Designing a minibinder against small ribosomal subunit protein uS5

The target is uS5 from Bacteria candidate phyla, possibly a single domain of it: MENRRHEQKNYEKKAVTIRRVAKVTAGGKRLRFSAMVVAGDKNGSVGIALGRGVDTRSAMEKAERRAAKNMKKIQVIGDTIPHEIRMKHGAAQVLLRPAKPGAGIIAGSASRTVLEMAGIQNVYCKQLGSNDIISNTYCTFNALMALRKDRVLKRMRIMQERIGLKEKMDEERKAQEAKRRKSQKNTGRDSRDNRGNNRGGGRGNNRNNINTNRNAVRKTTTKKK

The starting binder is: MKSKLEILKEDLKEGLKIYDKVTSKMSKEEKEKLERKLKEDIGEPNMEPESVRRLLALNMGVFKKRFKKPEDFVKWFLED

The predicted pose of the binder on its target:
Amino acid sequence: MENRRHEQKNYEKKAVTIRRVAKVTAGGKRLRFSAMVVAGDKNGSVGIALGRGVDTRSAMEKAERRAAKNMKKIQVIGDTIPHEIRMKHGAAQVLLRPAKPGAGIIAGSASRTVLEMAGIQNVYCKQLGSNDIISNTYCTFNALMALRKDRVLKRMRIMQERIGLKEKMDEERKAQEAKRRKSQKNTGRDSRDNRGNNRGGGRGNNRNNINTNRNAVRKTTTKKK
Amino acid sequence: MKSKLEILKEDLKEGLKIYDKVTSKMSKEEKEKLERKLKEDIGEPNMEPESVRRLLALNMGVFKKRFKKPEDFVKWFLED
């Protein structure tokens, strides 16, 4: 076997649940056991597996070997996950959200085991669907496998464009206001209360006739004339 | 209460400071590797250099509290 990374002694294993399963065959009833195990190095790698066997020890040993073999690196950012994700598995549904430093793992028992073995220190996980332990274990693991830093980058790319668009619109609005004010100044020699030689390219007033401010801007000094 | 967009604009301003500080310590080759990685990850190989800078800066600003120091963001970003 050439999978030394999967056989490193630097990982832990934990059973999530063990279930009895009756199987009916032509030869009668047979008892089988099913074990769900999470393996992880608490350093960004986690695996899960379901193992079946004729007794609990056999089922657990199979599950432990398979979980270790299936360990995959997940994409994390610091001590938490890069983005919010919602995942379904059968009737189970989980919502993972990044959490601030110091928040810890806020999750139900099945999901908590997966998150702990993955080495995530700060995360919020809510179970939104079935309470089935096996399904929620798969659901949480699948959510971790679907975490992508490129999804974060693409969302930030969209936000970058929105920031840029807003900046352009603000500058265009300011330019149009300035142009309109200059245009009013050029034609504002009309009917106010003045006569002047504003003709052709001449300009009238450009004051914003702000309510009382027009009168305030036209303080007594303006009136002194 | 600030809108999401206004918060992101503030993050970008802070991120530009972080980006310029971190990249001033980088060789030209290291900076080109960082920028090429971004273009590849987002699937825009022809993205303009200033857009690349601003996008990296935005992420550095948004995630400034997720890392002890900005160099750790660069290490994380360059990982597969």
């Amino acid at each position: 076997m050439e999978n030394r990374r999967h056989e490193q002694k630097n990982y832990e294993k934990k059973a999530v649940t063990i279930r009895r399963v009756a199987k009916v065959t032509a030869g009668g009833k047979r008892l089988r056991f099913s074990a769900m195990v999470v393996a992880g190095d608490k350093n960004g790698s986690v695996g899960i597996a379901l193992g079946r066997g004729v007794d609990t020890r056999s089922a657990m040993e199979k599950a432990e070997r398979r979980a270790a073999k299936n360990m995959k690196k997940i994409q994390v950012i610091g001590d938490t996950i890069p983005h919010e994700i919602r995942m379904k598995h059968g009737a189970a549904q989980v919502l993972l959200r990044p959490a601030k430093p110091g928040a810890g793992i806020i999750a139900g028992s099945a999901s908590r085991t997966v998150l702990e073995m993955a080495g995530i220190q700060n995360v919020y996980c809510k179970q939104l669907g079935s309470n089935d332990i096996i399904s929620n274990t798969y659901c949480t693991f699948n959510a971790l496998m679907a975490l992508r830093k490129d999804r974060v980058l693409k969302r930030m790319r969209i936000m970058q464009e929105r920031i840029g668009l807003k900046e352009k619109m603000d500058e265009e609005r300011k330019a149009q206001e300035a142009k309109r004010r200059k245009s009013q100044k050029n034609t504002g020699r009309d009917s106010r209360d003045n006569r002047g030689n504003n003709r052709g390219g001449g300009r009238g007033n450009n004051r914003n006739n702000i309510n009382t401010n027009r009168n305030a801007v036209r303080k007594t000094t303006t009136k002194k004339k | 209460m600030k809108s999401k967009l206004e918060i992101l604009k503030e993050d970008l301003k802070e991120g530009l400071k972080i980006y310029d500080k971190v990249t001033s310590k980088m060789s030209k080759e290291e900076k080109e590797k960082l920028e090429r990685k971004l273009k590849e990850d987002i699937g825009e190989p022809n993205m303009e250099p200033e857009s690349v800078r601003r996008l990296l800066a935005l992420n550095m600003g948004v995630f400034k509290k997720r890392f002890k120091k900005p160099e750790d963001f660069v290490k994380w970003f360059l990982e597969d």

All structures and binding effects here come from a computer model, and none has been measured.

1. Is the E44->D variant worth synthesizing for tighter binding? No, it is predicted to bind worse than the starting design, which stays the best so far. The binder's E44 sits in a loop and forms a salt bridge with the target's R157. Aspartate keeps that bridge, but a backbone hydrogen bond between the binder's S51 and the target's Q160 disappears. The shorter side chain may reach R157 only by shifting the binder nearby.

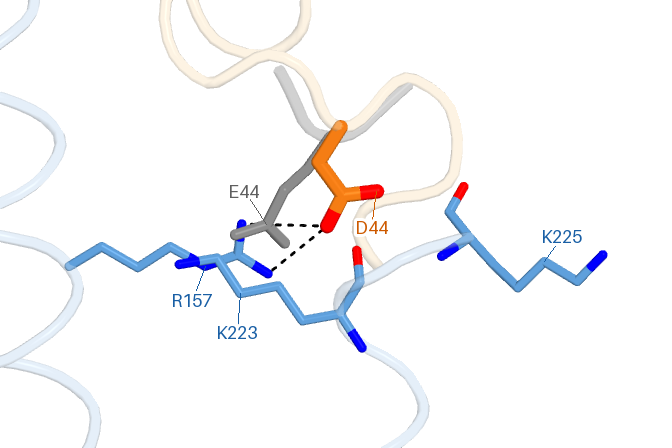
E44->D beside the target's R157, K223 and K225, with the old side chain in gray, the new one in orange and target residues in blue. Here and below, any dashes link polar atoms that lie close in one sampled model; only those that persist from model to model count as bonds in the text.

2. Is I42->Q a gain, a loss or neutral for binding? It is a large predicted loss. The isoleucine, in the binder's second helix, rests against the target's L153 and K154. With glutamine, the model cannot place the binder reliably, so there are no new contacts to interpret. A polar amide is probably a poor replacement for a branched hydrocarbon next to L153.

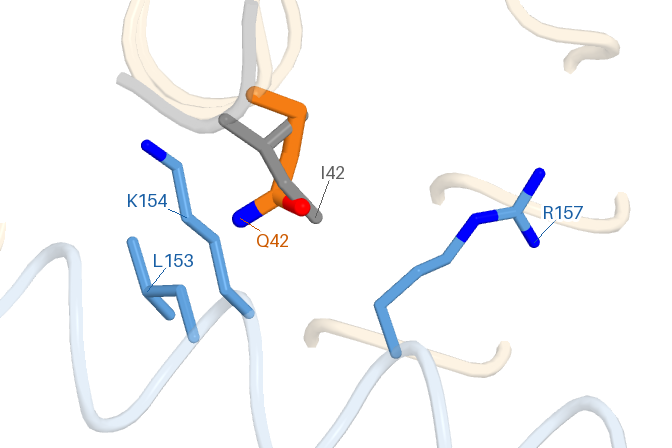
I42->Q laid onto the earlier design's pose, with the target's L153, K154 and R157.

3. Does D41->L help, hurt or make no difference? It helps predicted binding, and this variant becomes the best design so far. In the binder's second helix, aspartate touches only the target's L153, whereas leucine also lies against K149 and D150. The binder's K37 is no longer close to the like-charged K149, and its R66 picks up the target's P101. Leucine likely covers this patch better while removing a negative charge near D150.

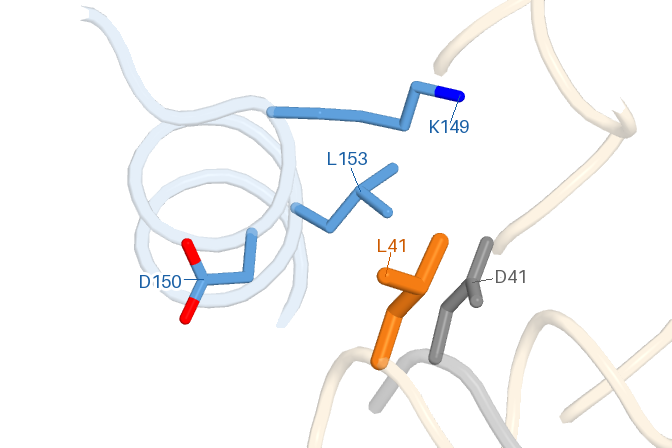
D41->L with the target's K149, D150 and L153.

4. If L58->R goes into the binder, is the complex more or less stable? It is predicted to be much less stable. From the binder's third helix, L58 nestles against the target's M156, Q160 and I163. Arginine still touches M156 and hydrogen-bonds to Q160, but loses I163. The first helix also changes partners: the binder's L5 leaves the target's R162, and its K9 trades the target's I163 and D170 for E167. The new polar contacts apparently cannot make up for disturbed hydrophobic packing.

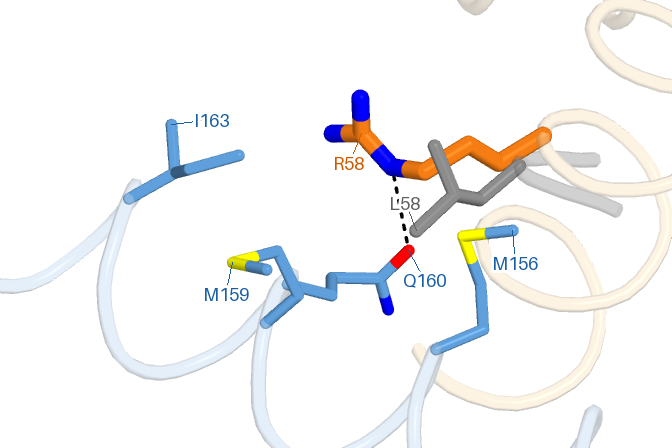
L58->R with the target's M156, M159, Q160 and I163.

5. Is L41->E harmful or helpful to the complex? The prediction is that it is harmful, so leucine stays. Like the original aspartate, glutamate touches only the target's L153, giving up K149 and D150. The binder's R66 also loses its salt bridge to the target's D79 and its hydrogen bond to the A99 backbone, while gaining I77. Both acids trail leucine, which suggests that position 41 prefers a nonpolar side chain.

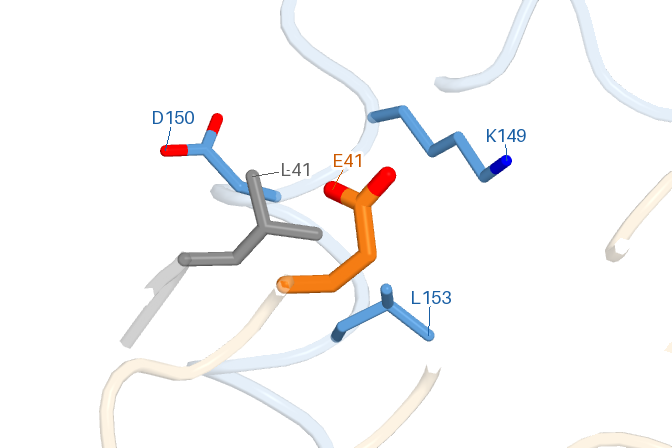
L41->E with the target's K149, D150 and L153.

6. Does the F77->D variant retain less affinity than the best design so far? Yes, its predicted affinity is far lower. F77, in the binder's fourth helix, leans on the target's L153 and hydrogen-bonds to K149 through its backbone. The aspartate variant yields no trustworthy arrangement of the complex. Replacing a hydrophobic group with a charge beside L153 is a plausible cause.

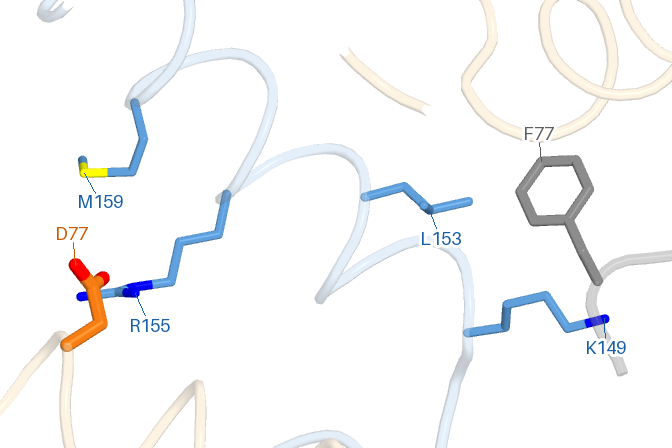
F77->D laid onto the earlier design's pose, with the target's K149, L153, R155 and M159.

7. Is the F63->K variant worth making for a tighter complex? No, it is expected to bind far worse. From the binder's third helix, F63 spans the target's loop residue I77 and helical residue V152. Lysine keeps only I77. The binder's R66 also moves onto the target's I77, losing D79, A99 and P101. A flexible, charged chain probably cannot fill the nonpolar space that the ring occupies.

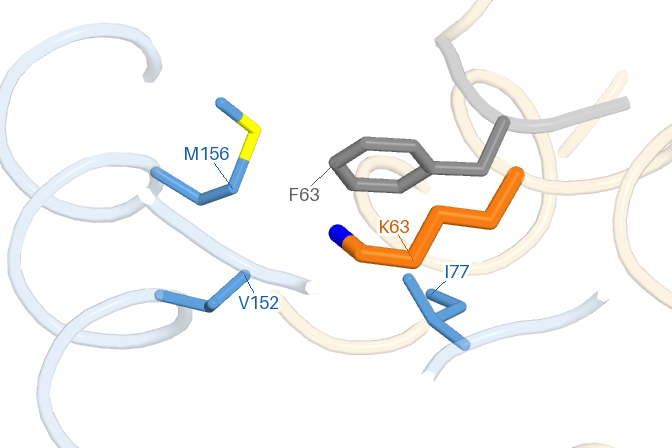
F63->K with the target's I77, V152 and M156.

8. Does F67->D count as a gain, a loss or neutral? It counts as a large loss in modelled binding. F67, in a binder loop, lies against the target's I77 and G78. Aspartate makes no lasting contact with the target, and the binder docks differently. The ring may help anchor the binder on this target loop.

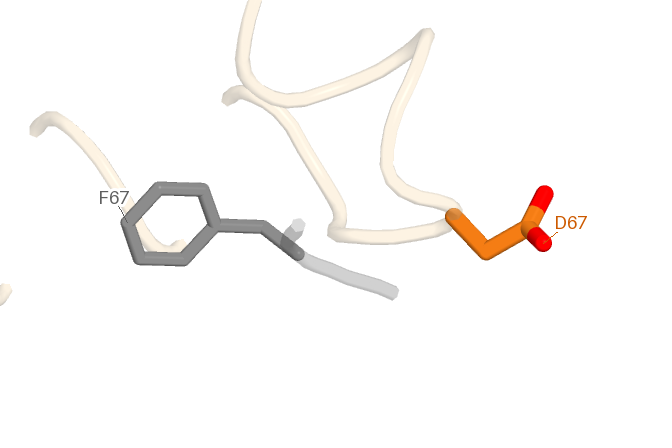
F67->D, with the old binder laid onto the new pose and no target residue close enough to be drawn.

9. Does R66->L help, hurt or leave binding alone? Predicted binding is about the same, and arginine stays. In the binder's third helix, R66 forms a salt bridge with the target's D79, hydrogen-bonds to the A99 backbone and touches T80 and P101. Leucine gives up the polar bonds but keeps T80 and P101 and adds I77, while the binder's F67 loses the target's G78. Nonpolar packing seems to roughly offset what is lost.

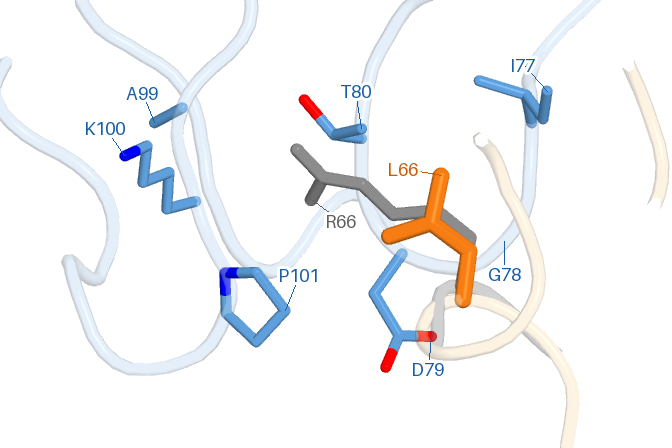
R66->L with target residues including I77, D79, T80, A99 and P101.

10. Would F77->L make the complex more or less stable? It is computed to be more stable, and the variant, which also carries L41, becomes the best design so far. Leucine preserves both the backbone hydrogen bond to the target's K149 and the packing on L153. The binder's neighboring W76 now reaches L153 too. A smaller side chain that is still hydrophobic, unlike aspartate, may let the tryptophan settle closer.

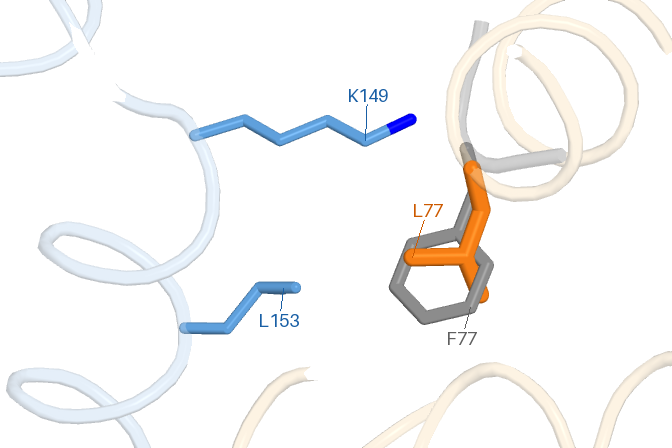
F77->L with the target's K149 and L153.

11. Is E44->Y helpful or harmful? It is harmful to predicted binding. Tyrosine lies against the target's R157 and hydrogen-bonds to it, but cannot form the salt bridge that glutamate does. Taken with the aspartate result, this suggests that both charge and reach matter in this binder loop.

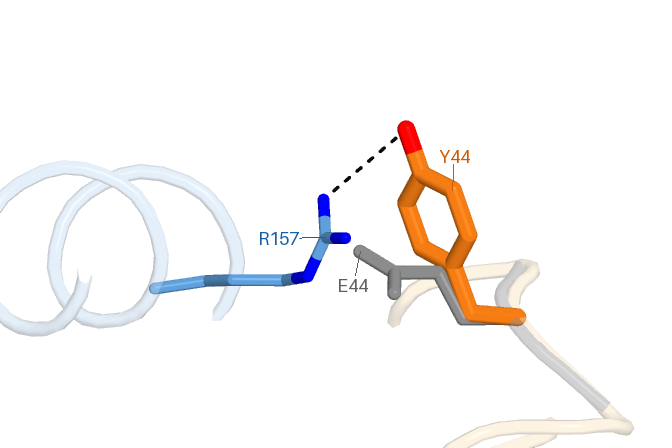
E44->Y with the target's R157.

12. Does the M47->R variant hold less affinity than the best design so far? Yes, much less, according to the prediction. M47, in a binder loop, rests on the target's R157, whereas arginine finds no stable partner. The binder's I42 gains a backbone hydrogen bond to R157, but its L55 loses the target's Q160 and its W76 loses L153. Repulsion between the new arginine and R157 is a likely explanation.

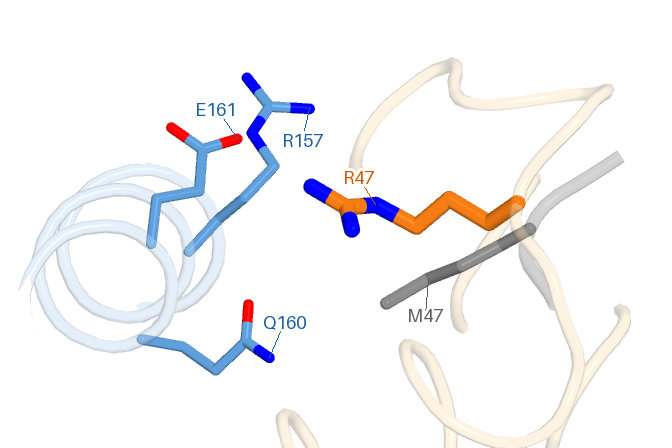
M47->R with the target's R157, Q160 and E161.

13. Is the R66->I variant worth synthesizing to tighten binding? Probably not, since modelled binding looks unchanged, and arginine is kept. Isoleucine drops the binder's polar bonds to the target's D79 and A99 and sits against I77, T80 and P101, just as leucine does. This site seems to accept either polar bonding or nonpolar packing.

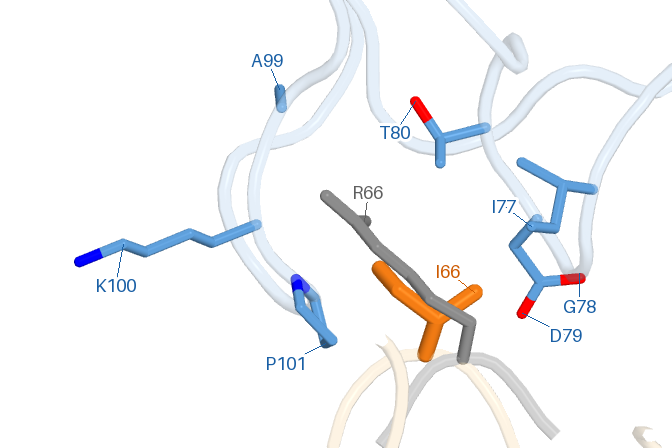
R66->I with target residues including I77, D79, T80, A99 and P101.

14. Is K65->R a gain, a loss or neutral? It is predicted to be neutral and is not carried forward. At this position in the binder's third helix, lysine and arginine alike only graze the target's D79 and P101. Exchanging positive side chains at the rim presumably changes little.

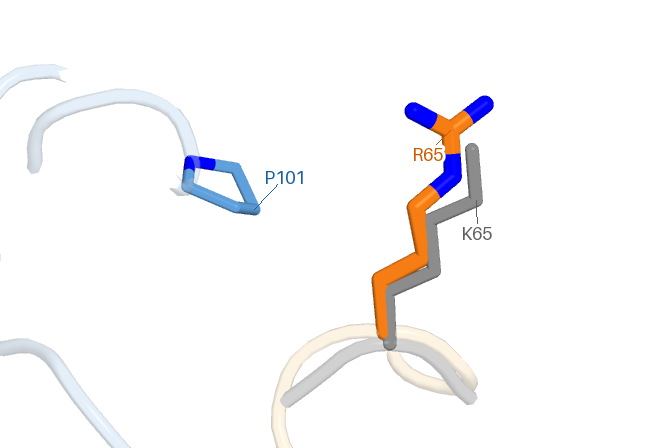
K65->R with the target's P101.

15. Does K9->N help, hurt or do neither? It hurts computed binding. K9, in the binder's first helix, lays its chain against the target's I163 and forms a salt bridge with D170. Asparagine merely brushes I163 and E167, and the binder's E44 ends up near the target's like-charged E161. A short, neutral side chain apparently replaces neither the reach nor the charge of lysine.

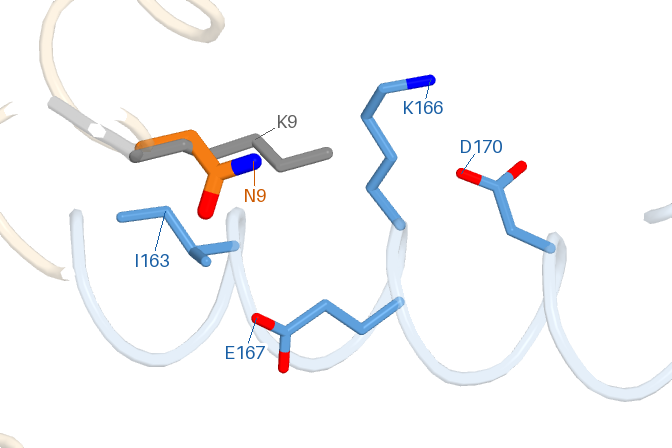
K9->N with the target's I163, K166, E167 and D170.

16. With L55->H, is the complex more or less stable? It is predicted to be about equally stable, so leucine stays. From the binder's third helix, L55 contacts the target's M156, R157 and Q160. Histidine keeps M156 and R157 and exchanges Q160 for L153, both touching it and hydrogen-bonding to its backbone. The trade appears to be even.

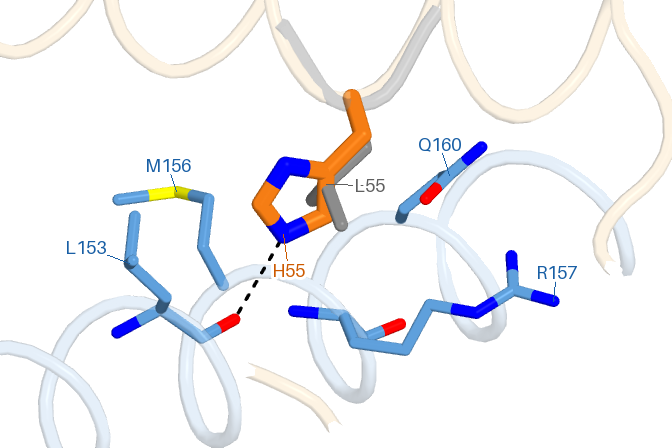
L55->H with the target's L153, M156, R157 and Q160.

The best design overall carries D41->L and F77->L. It is predicted to bind far better than the starting design, with a confidently modelled interface.

Its sequence is: MKSKLEILKEDLKEGLKIYDKVTSKMSKEEKEKLERKLKELIGEPNMEPESVRRLLALNMGVFKKRFKKPEDFVKWLLED

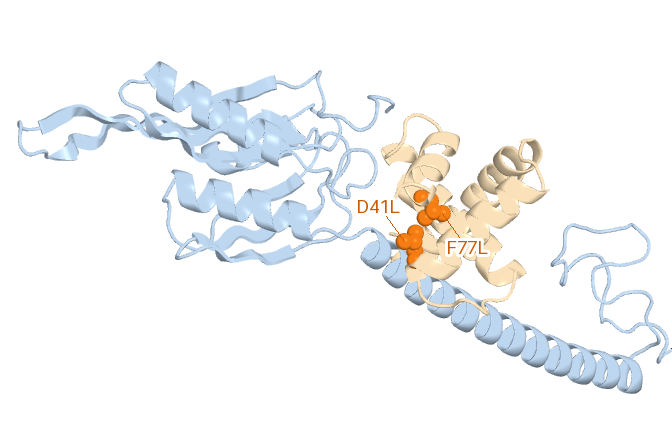
The whole final complex, with the target in pale blue, the binder in pale orange and the side chains that differ from the start as orange spheres.

What does this target want from a binder? The predictions favor hydrophobic cover along its helical surface, especially around L153. Binder positions 41 and 77 do best with leucine among the residues tried, and 42 favors isoleucine over glutamine. The binder's L58 covers the target's M156 and I163, while its F63 and F67 hold the target's I77 loop. The charged or polar replacements tried at these positions all do worse, so they are best avoided.

Around that core, the predictions favor long, complementary charges: binder E44 for the target's R157, and binder K9 for its D170. Shortening or neutralizing these is disfavored, as is replacing the binder's M47 with a positive charge beside R157. There is more freedom at binder position 66, which accepts arginine, leucine or isoleucine, at 55, which accepts leucine or histidine, and at 65, which accepts lysine or arginine.